# Side-chain replacements in a nanobody against a Novosphingobium magnesium transporter

The nanobody covered a patch of short helices and loops on a magnesium transporter from an unclassified Novosphingobium. Aromatic and aliphatic side chains lay in the middle of this surface, with glycine-containing loops and mostly acidic residues around them.

Target sequence, possibly one domain of the protein: MTLEEANQTLRSGDGDIRPIIDWLHDEDATVLLPLLLDAETRTSVLYILSELPARRIPAPLRAAIREMMPGLDGPERLWAEEVLSDFCE

Starting nanobody: QVQLQESGGGLVQAGGSLRLSCAASRSFSRIDALNWYRQPPGMQRELVATIISSGRTWYADSVKGRFTISRDRARNTVYLQMNSLKPEDTGVYYCNAFGWPAEYSVPKHYWGQGTQVTVSS

Here is the predicted structure of the unmutated complex.
């Protein structure tokens, strides 16, 4: 799977996210950074990241989530907190 | 078709309580977040409370300690218990679900039609 395929899946609203989750099993999740920063795909990306083991969340994504945290509310806030809470420095 | 139906709105005096309910149709495969929004007169809609599938909750600062969101999985229903109501709580309250209409689909937002809450002084 490519980043563009993942992007199209998340924007279409009709796609299946299981291939994205399987893809990230073997891939560095940092490739998702553009989609995390995009308001149209951010909610889905935060949800997907909340389903990954903490050790699979690379430092660039954690840093981006920390930077956006003050502006998050509702489910995005809760999933962002879950992503960050399982990590020790 | 996925449908959400709110109920429990009405007219209440300041300091009073209401309990809103939102029933989901049977068509959700999985619900990952349930939300209550409100739209005060002449203002933009704002998020009030969230419960996610793990049971964790989030509240807007303006309602913390007064409102409680809860979920009954067996009845596919979410509730908003509103205590110590104030005139500024007046508005149309909308139920919103973020969930999967089919297994492993991209999750979507689904909206109810809204229920009016009016708090008089």

Residues are numbered sequentially along each chain, not by an antibody scheme. All structures and outcomes were computed, and none was confirmed by experiment. Each round was built on and compared with the reference, meaning the best design up to that point.

## Round 1: N35W

N35W, in CDR1, was predicted to destabilize the complex severely. The asparagine had rested against the target's P75, whereas the tryptophan variant could not be placed on the target with confidence. There was probably too little room for an indole ring. The starting design remained the reference.

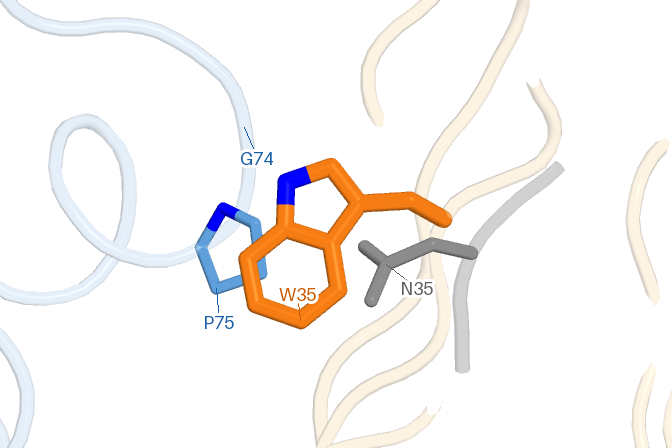
N35W beside the target's G74 and P75, with the old side chain in gray, the new one in orange and target residues in blue. Only one of the repeated predictions is pictured each time, with dashes for its possible hydrogen bonds; a bond that most other predictions lack is treated as absent in the text.

## Round 2: Y104F

Y104F, in CDR3, left predicted binding essentially unchanged and was not kept. Both residues lay against the target's R18 and made a backbone hydrogen bond with its I17. Neither interaction appeared to need the tyrosine hydroxyl.

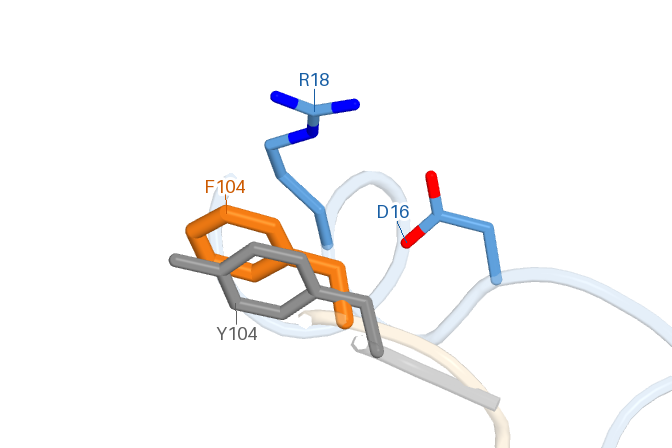
Y104F with the target's D16 and R18.

## Round 3: T50Y

In CDR2, T50Y was predicted to weaken binding sharply. The threonine had sat against the target's G74 and P75, and tyrosine left no reliable model of the complex. Because glycine has no side chain, the target backbone comes close here and may have left no space for a ring. Threonine stayed.

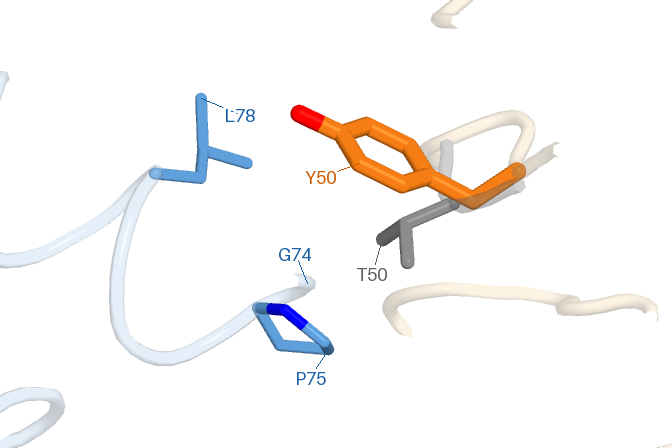
T50Y with the target's G74, P75 and L78.

## Round 4: W100N

W100N, in CDR3, was predicted to stabilize the complex greatly and became the reference. The tryptophan had packed against the target's I17 and Y47, while asparagine made no persistent contact. The binder's R30 also lost its salt bridge to the target's E51, and the binder's V106 moved off the target's G13. These losses did not explain the gain, though removing the bulky indole may have let the loop settle more easily.

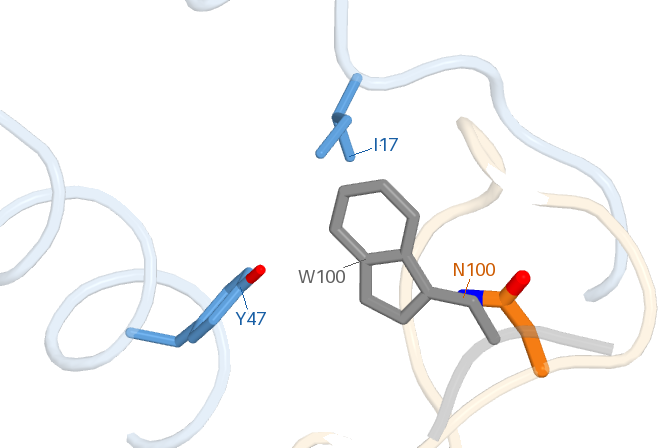
W100N with the target's I17 and Y47.

## Round 5: W58T

W58T, in CDR2, was expected to hurt and was set aside. The broad tryptophan ring had covered the target's D73, G74, R77 and L78, but threonine reached only G74 and L78. The smaller side chain probably left too much of this patch uncovered.

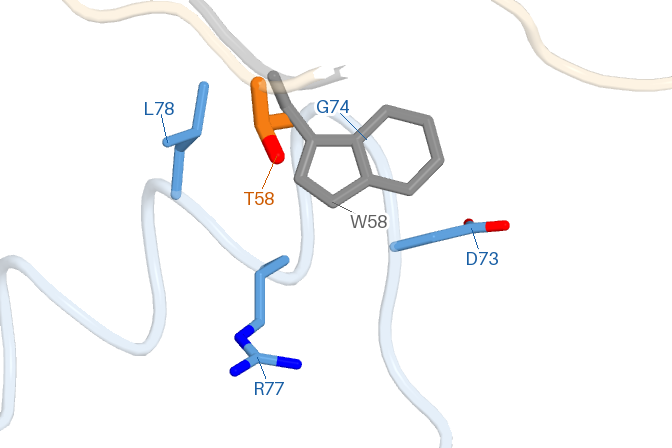
W58T with the target's D73, G74, R77 and L78.

## Round 6: R30N

The CDR1 replacement R30N was predicted to weaken binding, so arginine stayed. In this reference the arginine only grazed the target's Y47, and asparagine had no lasting contact. So small a difference hardly accounted for the result, although a positive charge may have suited the acidic target.

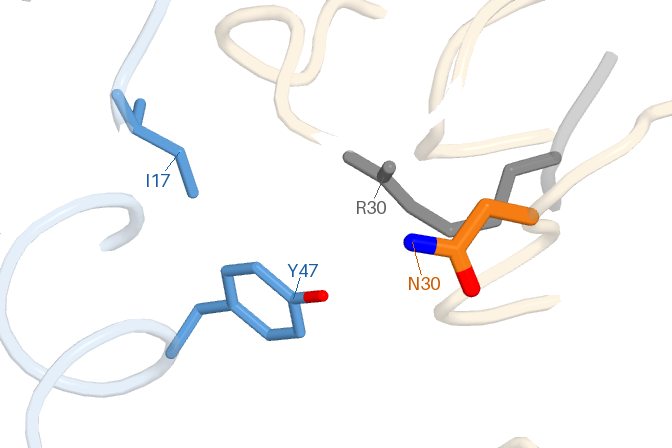
R30N with the target's I17 and Y47.

## Round 7: R30H

R30H was predicted to destabilize the complex and was discarded. Histidine also lost the faint contact with the target's Y47. Like asparagine, it is shorter than arginine and largely uncharged, which suggested that reach or charge mattered here.

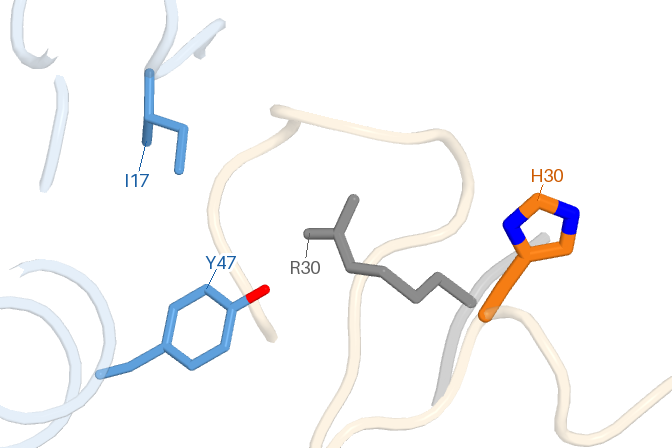
R30H with the target's I17 and Y47.

## Round 8: W58N

W58N was expected to hurt badly and was dropped. Asparagine touched only the target's L78, giving up D73, G74 and R77. A small polar amide was apparently a poor substitute for a flat aromatic face.

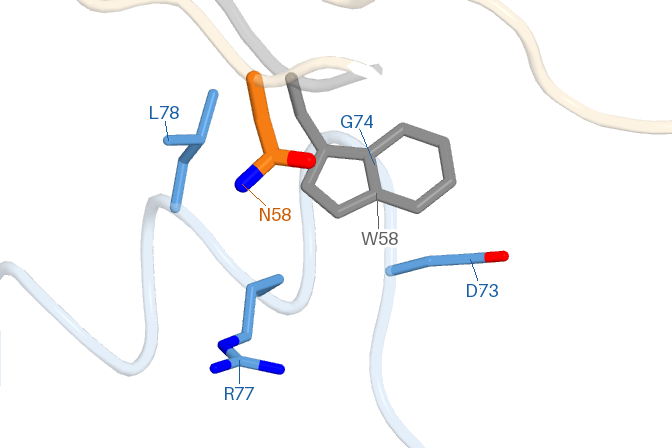
W58N with the target's D73, G74, R77 and L78.

## Round 9: W58K

W58K was predicted to weaken binding substantially, leaving tryptophan in place. Lysine reached the target's R77 and L78 but not D73 or G74, and the binder's R56 stopped packing against L78. Together with the threonine and asparagine variants, this suggested that the site needed breadth, which a long, thin chain could not supply.

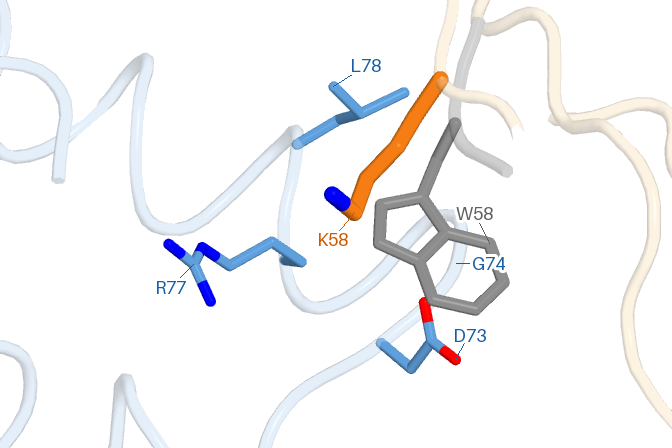
W58K with the target's D73, G74, R77 and L78.

## Round 10: T50Y

T50Y, now in the design carrying N100, was predicted to destabilize the complex severely and was not kept. Threonine's fit against the target's G74 and P75 again gave way to an uncertain binding arrangement. The CDR3 replacement had evidently not made tyrosine easier to accommodate.

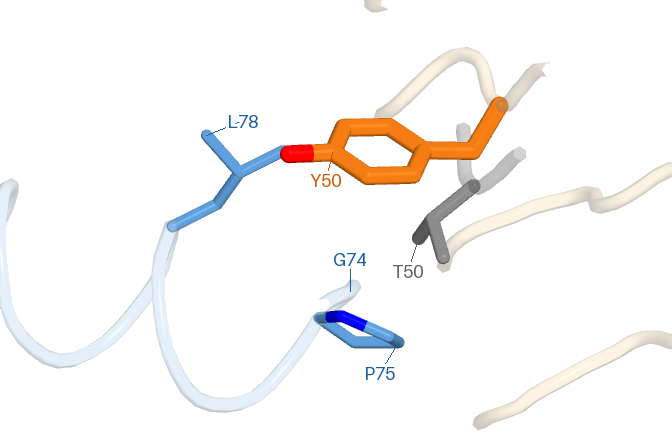
T50Y with the target's G74, P75 and L78.

## Round 11: Y104W

With Y104W, predicted binding stayed about the same, as did the reference. Tryptophan preserved the backbone hydrogen bond to the target's I17 and the packing against R18. The kind of aromatic ring seemed to matter little, perhaps because a main-chain bond does not depend directly on the side chain.

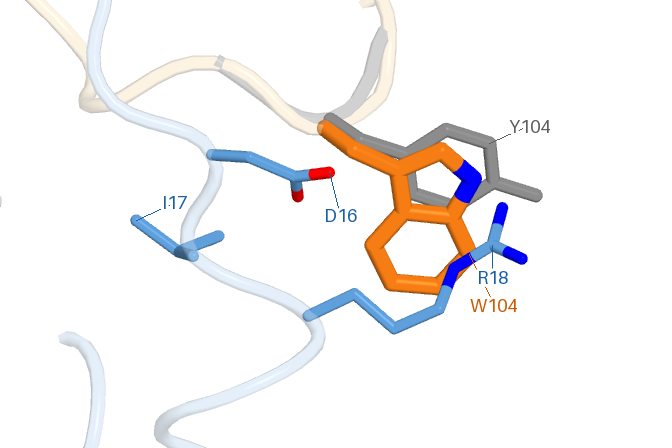
Y104W with the target's D16, I17 and R18.

## Round 12: S105G

S105G, in CDR3, was predicted to strengthen binding and was carried forward with N100. Serine had brushed the target's D14, G15 and I17, and glycine brushed only G15 and I17. Next door, the binder's V106 regained its contact with the target's G13. Glycine's backbone freedom may have let CDR3 lie more closely along the target loop.

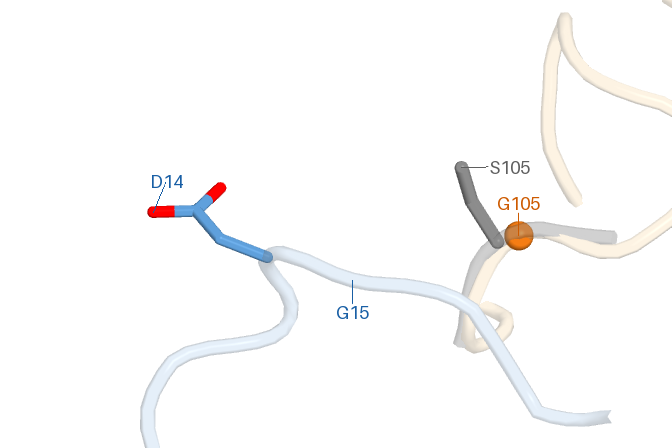
S105G with the target's D14 and G15.

## Round 13: T50I

T50I was expected to hurt considerably, and the reference stood. Threonine had fitted against the target's G74 and P75, but isoleucine yielded no dependable placement of the binder. Isoleucine is branched like threonine and only modestly larger, so with the tyrosine results this pointed to a tight space, a need for threonine's particular hydroxyl, or both.

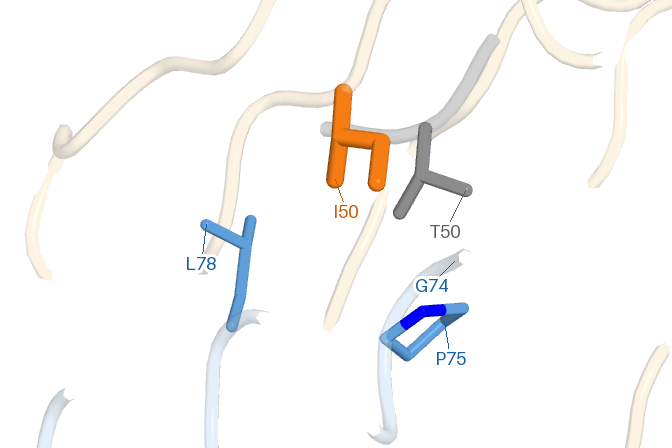
T50I with the target's G74, P75 and L78.

## Round 14: S29Y/N100Y/H109F

S29Y/N100Y/H109F was predicted to stabilize the complex and became the reference. None of the outgoing residues had held a steady contact, and neither did Y29 in CDR1. In CDR3, Y100 packed against the target's I17 and Y47 and hydrogen-bonded to Y47, while F109 settled on the target's T43 and P75.

Elsewhere, the binder's R30 recovered its salt bridge to the target's E51, T50 gained packing on L78, and R56 on E82. The binder's D32, A33 and F98 lost contact with the target's W79, P75 and T43, respectively. Tyrosine may have filled the space at position 100 without tryptophan's bulk, but no replacement here was tested alone, so none could be credited individually.

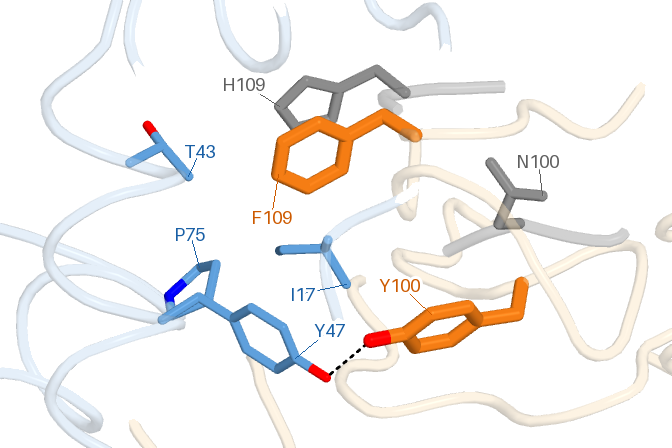
N100Y and H109F with the target's I17, T43, Y47 and P75.

## Round 15: S54Y/V106I/P107I

S54Y/V106I/P107I was predicted to weaken binding greatly, and none of it was kept. In CDR2, Y54 lost the serine's hydrogen bond to the target's E82 and found no stable partner. In CDR3, I106 touched the target's D14 instead of G13 and D16, while I107 retained the proline's contacts with I17 and Y47.

The binder's R56 also stopped packing on E82, and Y100 lost both its contact with I17 and its hydrogen bond to Y47. The missing hydrogen bonds or a loop reshaped without proline could have been responsible, but the effects could not be separated.

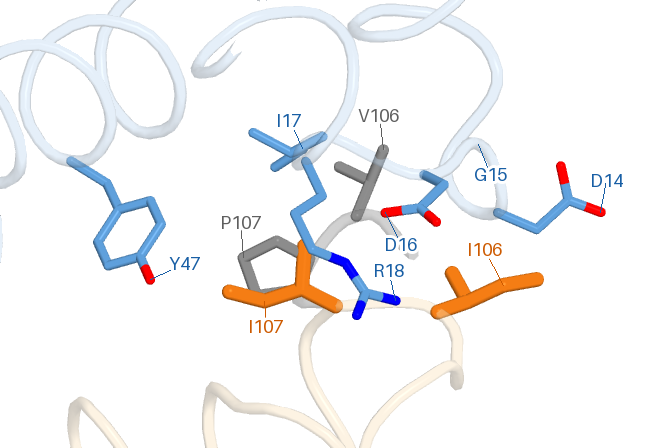
V106I and P107I with the target's D14, G15, D16, I17, R18 and Y47, the old binder being superimposed on the new pose.

## Round 16: D32L

The CDR1 replacement D32L was expected to hurt and was not adopted. Aspartate had both packed against and hydrogen-bonded to the target's Y47. Leucine packed against Y47 and W79 but could not form that bond.

The binder's A33 and F98 regained contact with the target's P75 and T43, while R30 lost its salt bridge to E51, T50 its packing on L78, and R56 its packing on E82. The added hydrophobic contact apparently did not repay the lost polar interactions.

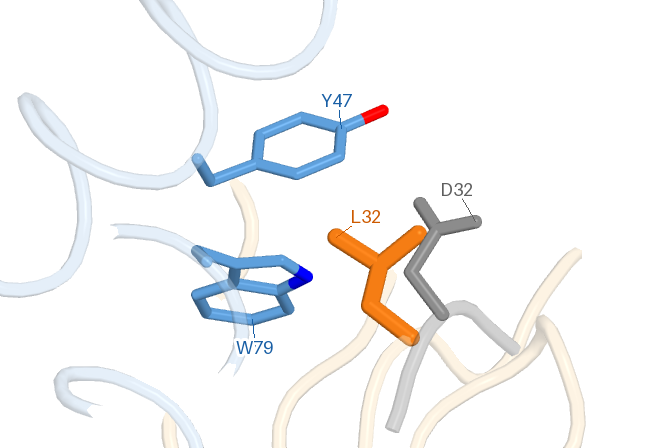
D32L with the target's Y47 and W79.

## Round 17: E103Q

E103Q, in CDR3, made no appreciable difference to predicted binding and was not retained. Glutamate had only skimmed the target's R18, and glutamine made no steady contact, while the binder's R30 gained a hydrogen bond to the target's Y47. The charge at this peripheral position seemed to contribute little.

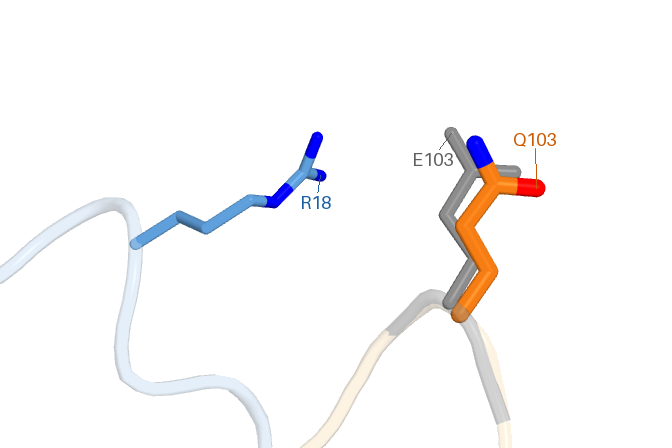
E103Q with the target's R18.

## Final design and target preferences

The best design came from round 14 and differed from the start by S29Y/W100Y/S105G/H109F. Its interface was modelled with confidence, and it was predicted to bind far more strongly than the starting nanobody.

Final nanobody: QVQLQESGGGLVQAGGSLRLSCAASRSFYRIDALNWYRQPPGMQRELVATIISSGRTWYADSVKGRFTISRDRARNTVYLQMNSLKPEDTGVYYCNAFGYPAEYGVPKFYWGQGTQVTVSS

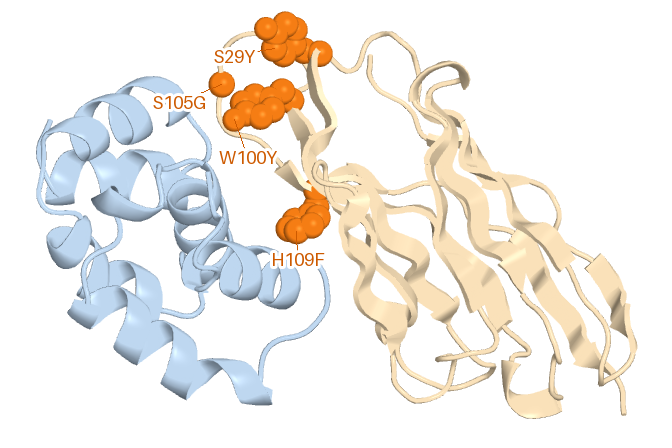
The final complex, with the target in pale blue, the binder in pale orange and the side chains that differ from the start as orange spheres.

Along the target's D73 to L78 stretch, the predictions favored a broad aromatic at binder position 58 and compact residues, N35 and T50, against P75. The binder's I52 and F98, never varied, covered the target's W79. Polar partners held the edges: the binder's D32 for Y47, R30 for E51, S54 for E82 and R56 for E81, although S54 was only replaced in combination and R56 never was.

In CDR3, the predictions favored glycine at 105, whose backbone bonded to the target's I17 in the final model. They preferred asparagine to tryptophan at 100 and, as a set with Y29, favored Y100 and F109 over the target's I17, Y47, T43 and P75. Positions 103 and 104 tolerated the conservative replacements tried. The changes to avoid, by these predictions, were extra bulk at 35 or 50, loss of the ring at 58, a shorter uncharged residue at 30, leucine at 32, and the S54Y/V106I/P107I combination.